Engineer: The target is the bacterial thiosulfate sulfurtransferase GlpE: MRHLNPKEAYDFLQANPEAVFIDVRSEMEHMFVGHPRGSILIPWVDGPDWEINPHFVAHVRKAASVNRPIVLICRSGRRSADAGLVLENAGLSDIYNVAHGFEGDLDDTHHRNSHNGWRFDGLPWAQT

The starting nanobody, numbered sequentially along its chain, is: QVQLQESGGGLVQAGGSLRLSCAASGSSSNFIMMGWYRQAPGKQREFVAISTPFEIRYAGSVKGRFTISRDNAKNTVYLQMNSLEPEDTAVYYCNVLQGIRRYWGQGTQVTVSA

The two are predicted to dock like this:
Amino acid sequence: MRHLNPKEAYDFLQANPEAVFIDVRSEMEHMFVGHPRGSILIPWVDGPDWEINPHFVAHVRKAASVNRPIVLICRSGRRSADAGLVLENAGLSDIYNVAHGFEGDLDDTHHRNSHNGWRFDGLPWAQT
Amino acid sequence: QVQLQESGGGLVQAGGSLRLSCAASGSSSNFIMMGWYRQAPGKQREFVAISTPFEIRYAGSVKGRFTISRDNAKNTVYLQMNSLEPEDTAVYYCNVLQGIRRYWGQGTQVTVSA
Repeated sequence: MRHLNPKEAYDFLQANPEAVFIDVRSEMEHMFVGHPRGSILIPWVDGPDWEINPHFVAHVRKAASVNRPIVLICRSGRRSADAGLVLENAGLSDIYNVAHGFEGDLDDTHHRNSHNGWRFDGLPWAQT
Repeated sequence: QVQLQESGGGLVQAGGSLRLSCAASGSSSNFIMMGWYRQAPGKQREFVAISTPFEIRYAGSVKGRFTISRDNAKNTVYLQMNSLEPEDTAVYYCNVLQGIRRYWGQGTQVTVSA
């Protein structure tokens, strides 16, 4: 699994239109915090209790078909990195993780979107 | 097939400490997620803590008091429980993820007396 910062991931997605861009966050995060444009929602874990989606691998296989690159994003790059390991253990390859994720890392005052992340970098995103 | 063996439960007075252990065996070695859940009498099982290669998380009710750690060479996860309260009384279950399959331990009783 390779780790790309948000700008590198954006450039990769533009150069590889066959790649599948997967948001592994919760539906509520996707809708109300916002999400990267061009992503599809396939939650890996949900809620404060870390409830694993038992269908995650099957849903990714369906979305990715054969030989499509898979780009994973979450809030800060940690859930999506764990999701990438699960996919590799299931025999999928050509997996990319967006480092720092959509909202970025916490800063010293416990704020996000302050120094890194997809949204901080000004990359295309939407919300409801 | 994965087998989980919890240990370290018992009776302790409020303010005390316990350390739980859970050893995983029975399969080659790739546990992405190891964690702890608990169930008090008459309540649903609830999340306590999780350790993955990229993340450590705690339930809000235990953050700052409990510490999860793991020894990957031994396939063992630990829960250090400090400043125990009567509300922490529950059966504590070890949980691991191998691939997408979850495995649960039999549980260990923790009882915190006032």

Analyst: All structures and binding effects here are computed predictions, not measurements.

Engineer: The first design changes the binder's T to D at position 52 and L to R at 97. How does it fare?

Analyst: It ranks far worse than the start. T52 in CDR2 hydrogen-bonds to target D82 and rests against target W50, while L97 in CDR3 meets target W44 and I52. The variant has no reliable pose, so I can only infer that an acid facing an acid, or a charge on that hydrophobic patch, is unfavorable.

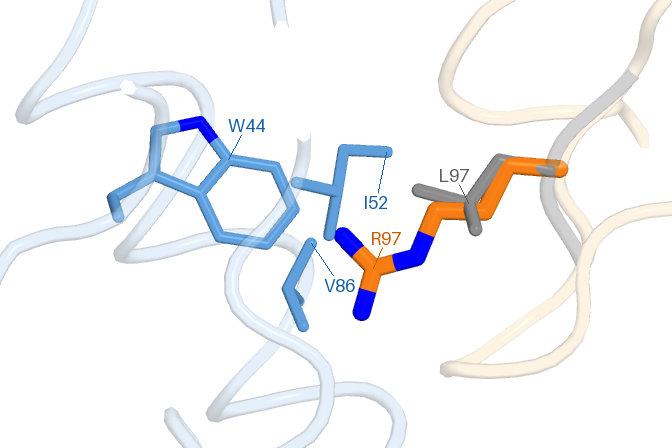
L to R at 97, overlaid on the earlier pose, with the old side chain gray, the new one orange and target W44, I52 and V86 blue. Throughout, dashed lines are the polar contacts of just the one model drawn; a bond that most other predictions lack is treated as absent in the text.

Engineer: What about P to V at position 53, F to V at 54 and R to N at 57, all in CDR2?

Analyst: Predicted binding is far weaker. P53 touches target L85, F54 lies across R78, A81, D82 and L85 on a target helix, and R57 leans on target W50. The new contacts are uncertain, but valine probably cannot cover the helix as a ring does.

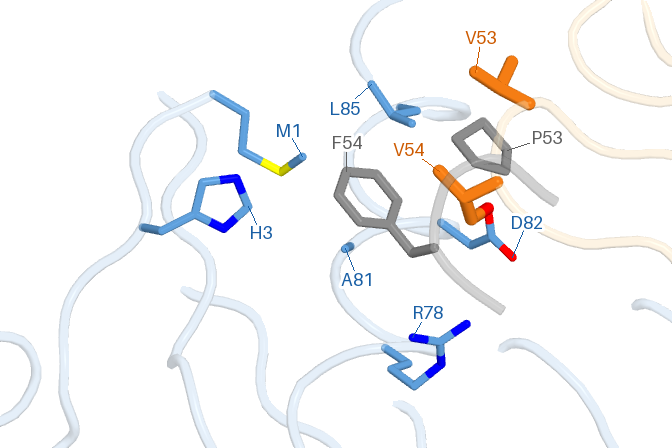
F to V at 54 and P to V at 53, with target R78, A81, D82 and L85.

Engineer: And N to D at position 30, T to L at 52 and R to K at 102?

Analyst: That ranks worse. N30 in CDR1 only grazes target N89, while R102 in CDR3 hydrogen-bonds to the backbone of target W50 and touches target I52. No dependable pose emerges, though leucine lacks the hydroxyl that T52 offers target D82, which may contribute.

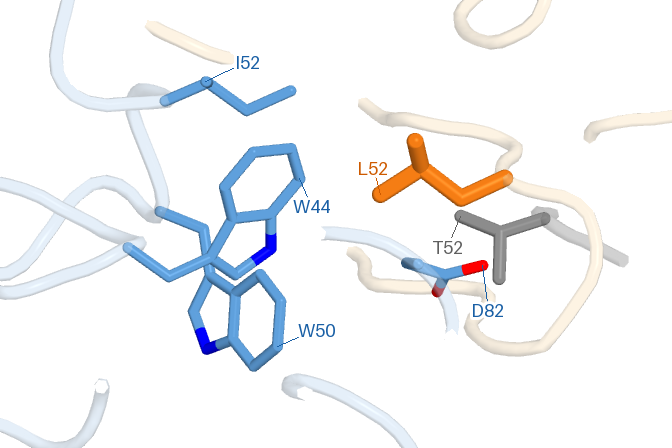
T to L at 52, near target W50 and D82.

Engineer: Suppose the swaps are F to V at position 54, E to R at 55 and I to L at 100.

Analyst: The design is far inferior by the score. Originally E55 in CDR2 lies against target W50, and I100 in CDR3 against target V57. Losing the ring at 54 could hurt, as could a positive charge near target R78, but the variant's placement is too uncertain to tell.

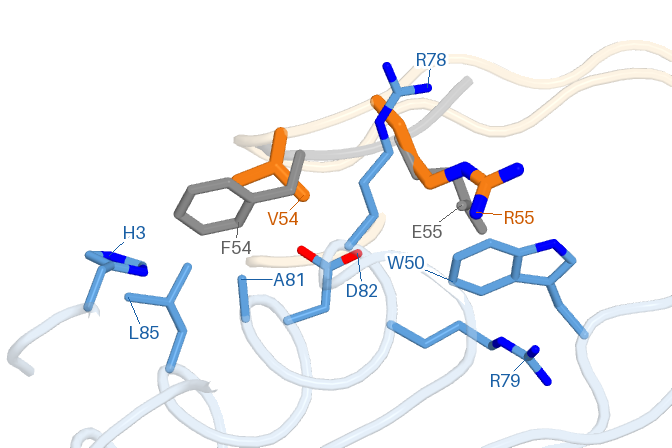
F to V at 54 and E to R at 55, with target W50, R78 and D82.

Engineer: How do I to P at position 50 and F to W at 54 do?

Analyst: They are predicted to diminish binding sharply. The binder's I50, in CDR2, sits against the target's W50. Proline may distort its strand, and tryptophan may be too bulky for the helix site, though no trustworthy structure confirms either.

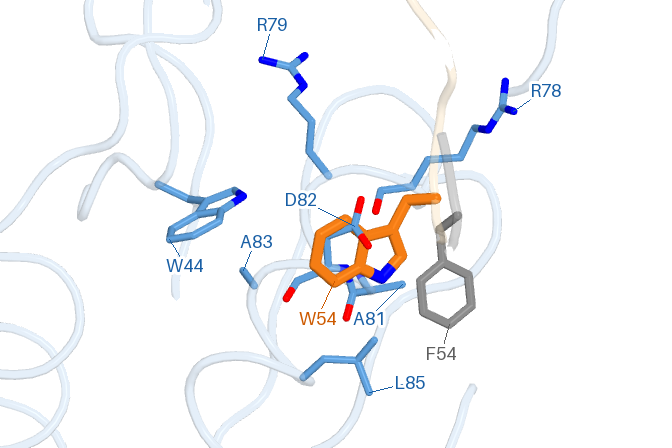
F to W at 54, overlaid on the earlier pose beside target R78, D82 and L85.

Engineer: What comes of F to I at position 31, F to Y at 54 and I to V at 100?

Analyst: It ranks far worse. F31 in CDR1 has no consistent target partner, tyrosine retains the ring at 54, and valine shortens the side chain touching target V57. With no settled pose, the contacts don't explain so large a drop.

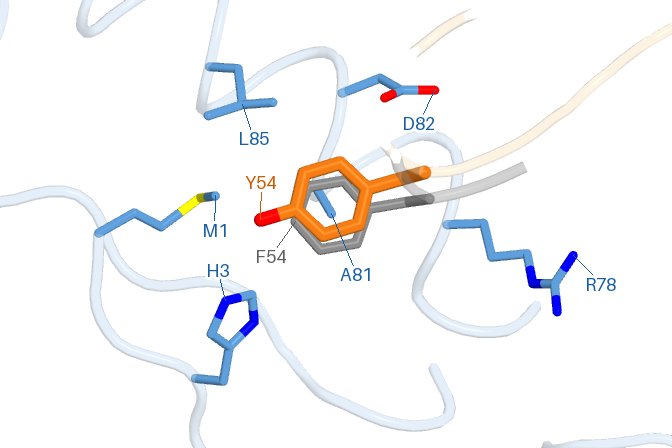
F to Y at 54, with target R78, A81, D82 and L85.

Engineer: Take I to T at position 50, F to W at 54 and I to L at 100.

Analyst: Predicted binding is much weaker, and the binder cannot be placed reliably. Threonine would offer target W50 less hydrophobic surface. Both designs with tryptophan at 54 also alter binder I50, so those effects cannot be separated.

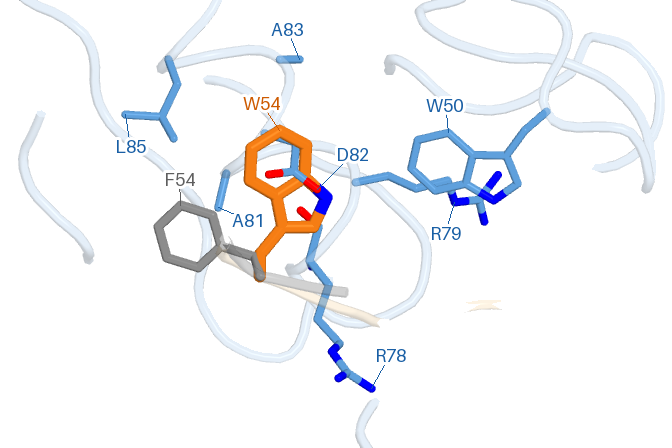
F to W at 54, superimposed on the earlier pose near target W50, R78 and L85.

Engineer: What happens with I to P at position 32, I to K at 50 and R to K at 57?

Analyst: The design ranks far worse. I32 in CDR1 nestles against target L85 and V86, while I50 and R57 both meet target W50. The new geometry is unresolved, but proline could reshape CDR1, and lysine at 50 could bury a charge.

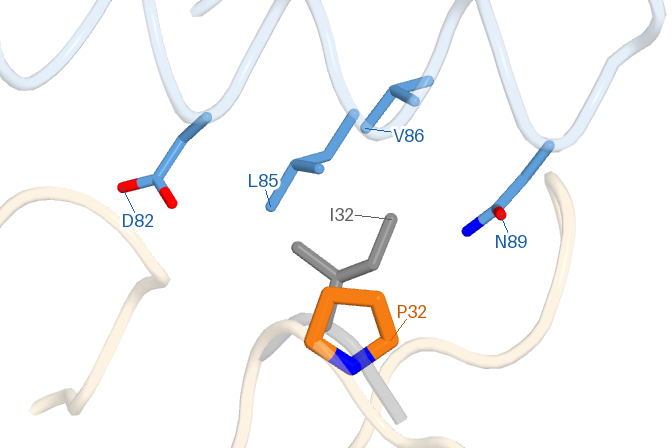
I to P at 32, overlaid on the earlier pose by target L85 and V86.

Engineer: And F to V at position 54, R to S at 57 and I to E at 100?

Analyst: Far inferior by the score, with no credible pose. The shorter side chains presumably give up contact with the target's helix and W50, while glutamate puts a charge where isoleucine met target V57. Any of these could matter.

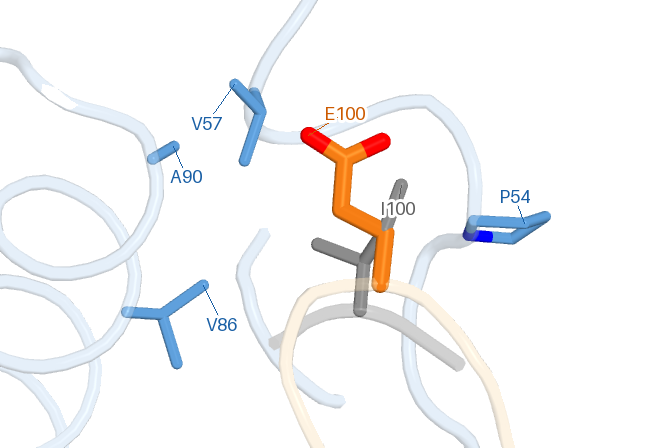
I to E at 100, set on the earlier pose among target P54, V57, V86 and A90.

Engineer: What about just F to I at position 31 and F to Y at 54?

Analyst: Predicted binding is again far weaker, so the earlier drop with this pair does not require the swap at 100. The pose remains uncertain. F31 might support the shape of CDR1, but neither swap is isolated.

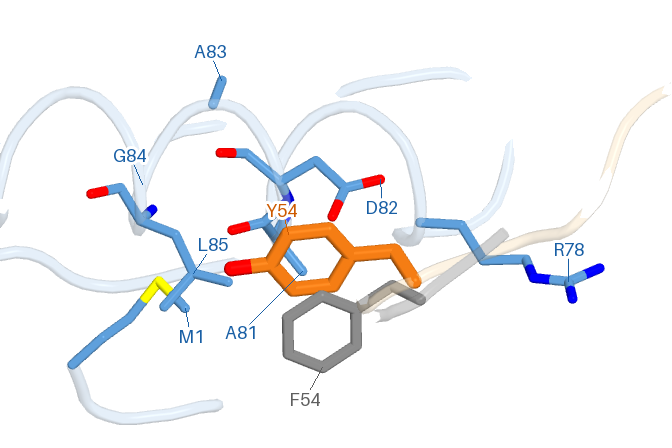
F to Y at 54, overlaid on the earlier pose against target R78, D82 and L85.

Engineer: How about M to Q at position 33 and P to N at 53?

Analyst: That ranks far worse, leaving the start as the working design. M33 in CDR1 contacts target W50 and I52, and P53 contacts target L85. Glutamine may suit that loop surface poorly, but without a firm pose the cause stays open.

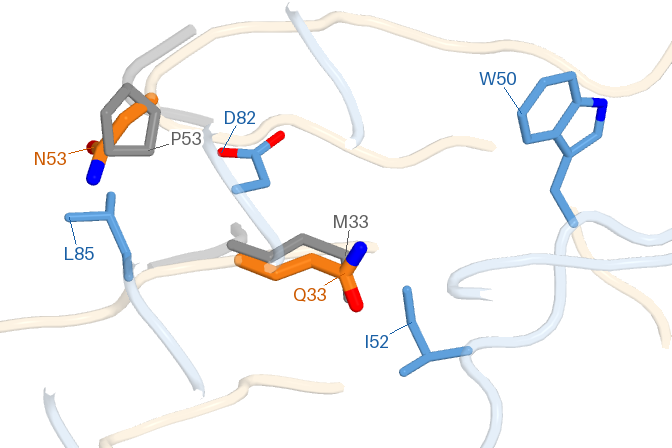
P to N at 53 and M to Q at 33, with target W50, I52, D82 and L85.

Engineer: What do T to S at position 52 and R to Q at 57 give?

Analyst: They are predicted to boost binding, and this becomes the working design. S52 keeps the hydrogen bond to target D82 but drops threonine's contact with target W50, which Q57 still touches. The backbone of binder F54 now also bonds to D82, and binder E55 gains a salt bridge with target R78. Removing a methyl group or a positive charge may let CDR2 settle better against the helix.

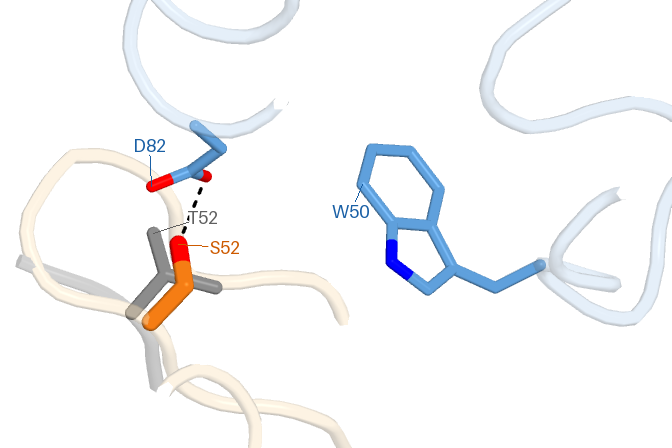
T to S at 52, beside target W50 and D82.

Engineer: From there, what about M to Y at position 33, F to Y at 54 and Q to R at 57?

Analyst: It ranks far worse than the working design. There, M33 fits against target W44, W50 and I52, F54 covers the helix, and Q57 meets target W50. The variant has no clear placement. A rigid ring at 33 might crowd the target loop, and restoring arginine might undo part of the previous gain.

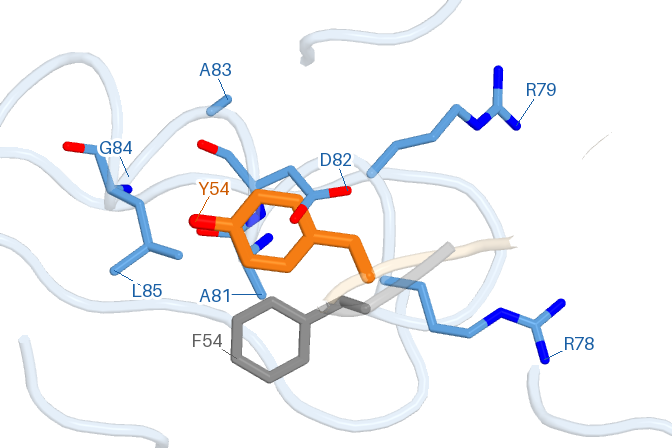
F to Y at 54, placed on the earlier pose with target R78, A81, D82 and L85.

Engineer: And N to Y at position 30 with S to D at 52?

Analyst: Predicted binding is far weaker. In the working design, N30 hydrogen-bonds to target N89 and S52 to target D82, and the swaps put both bonds at risk. The new pose is unreliable, but a second large drop with aspartate at 52 is consistent with repulsion from D82.

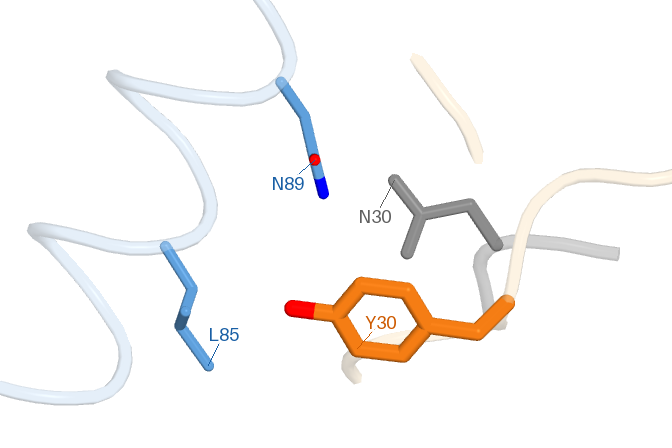
N to Y at 30, overlaid on the earlier pose near target L85 and N89.

Engineer: Consider P to N at position 53, Q to N at 98 and R to Q at 102.

Analyst: This is superior by the score and becomes the working design. N53 touches target L85 as proline did, and position 98 in CDR3 has no lasting contact before or after. Q102 rests on target I52, where arginine had come to only brush target W50 and I52. Binder I100 gains contact with target N89 and A90, although the F54 backbone loses its bond to target D82. A repositioned CDR3 may explain the gain, but no single swap can be credited.

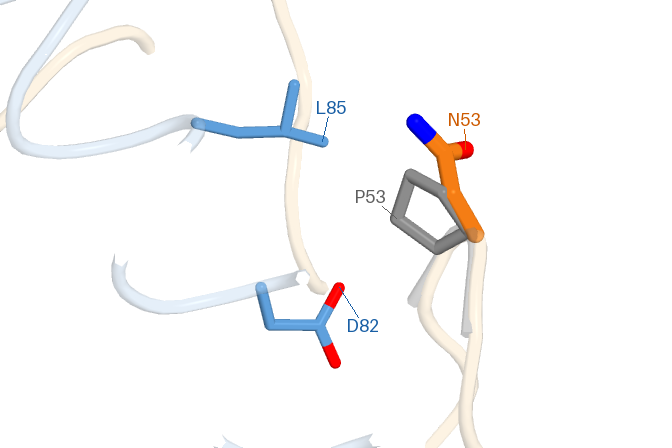
P to N at 53, with target D82 and L85.

Engineer: What follows from N to T at position 30, M to I at 33 and N to V at 53?

Analyst: It ranks about the same, so the working design stays. T30 loses the hydrogen bond to target N89, I33 keeps target I52 but loses target W44, and binder I100 slips off N89. In exchange, V53 stays on target L85, and the backbones of V53 and F54 both bond to target D82. The gains and losses seem to cancel.

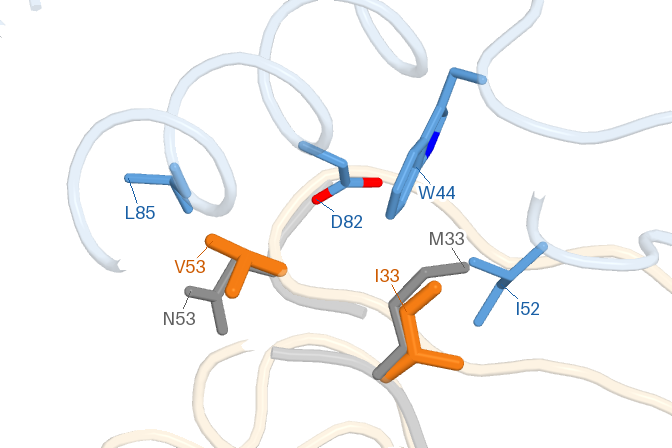
M to I at 33 and N to V at 53, with target W44, I52, D82 and L85.

Engineer: How do M to R at position 33 and F to Y at 54 fare?

Analyst: Predicted binding is stronger, and both swaps join the working design. R33 gives up target W44, keeps target I52 and adds a hydrogen bond to the backbone of target W50. Arginine plausibly suits this loop because its flexible stem can pack while its tip reaches a carbonyl. Y54 covers the same helix residues as phenylalanine, and its backbone regains the bond to target D82. Tyrosine here also appears in designs that rank far worse, so its effect probably depends on the accompanying residues.

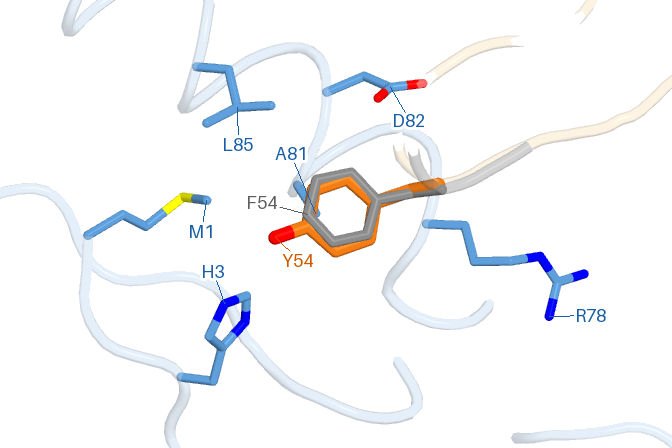
F to Y at 54, alongside target R78, A81, D82 and L85.

Engineer: What about I to V at position 50 and N to R at 53?

Analyst: They are predicted to diminish binding greatly, and neither is kept. I50 meets target W50, and N53 meets target L85. Valine may loosen the first contact, or arginine may crowd the second, but there is no reliable pose to distinguish them.

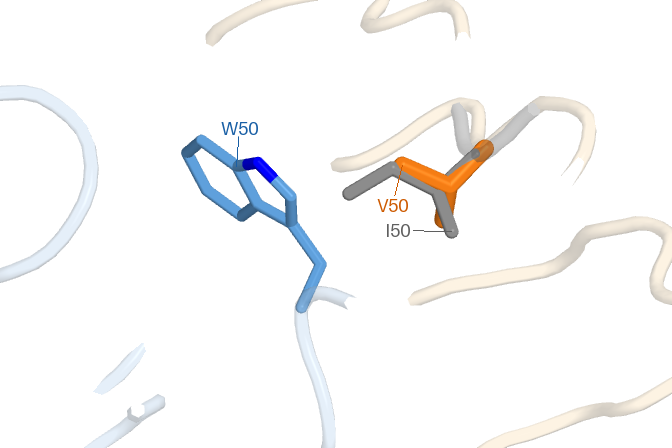
I to V at 50, overlaid on the earlier pose next to target W50.

Engineer: Which design is best overall?

Analyst: The one carrying R33, S52, N53, Y54, Q57, N98 and Q102. It ranks far better than the start, and its interface is predicted with confidence: QVQLQESGGGLVQAGGSLRLSCAASGSSSNFIRMGWYRQAPGKQREFVAISSNYEIQYAGSVKGRFTISRDNAKNTVYLQMNSLEPEDTAVYYCNVLNGIRQYWGQGTQVTVSA

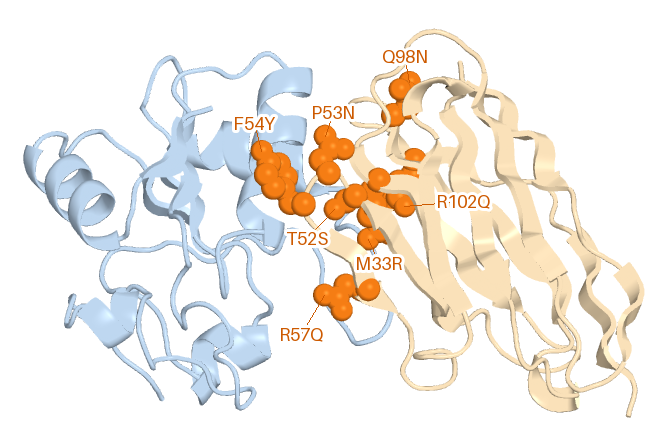
The whole final complex, with the target pale blue, the binder pale orange and side chains that differ from the start as orange spheres.

Engineer: So what does this target want from a binder?

Analyst: Along the target's helix, the predictions favor a small hydroxyl side chain at binder position 52 for target D82, phenylalanine or tyrosine at 54 across target R78, A81, D82 and L85, and an acid at 55 for R78. A modestly sized residue at 53 and hydrophobic I32 and I100 cover the stretch from target L85 to A90, while binder N30 bonds to target N89.

On the target's loop, they favor binder I50 and Q57 against target W50, L97 against target W44 and I52, Q102 against that same isoleucine, and a long hydrogen-bond donor at 33. The framework takes part too: Y37 bonds to the backbone of target D49 and W50, F47 lies against both, and R45 forms a salt bridge with target E51.

They disfavor designs with aspartate or leucine at binder position 52, valine or tryptophan at 54, arginine at 53 or 97, or replacements for I50. Because every design combines swaps, these are patterns in the predictions, and each residue's own effect remains an inference.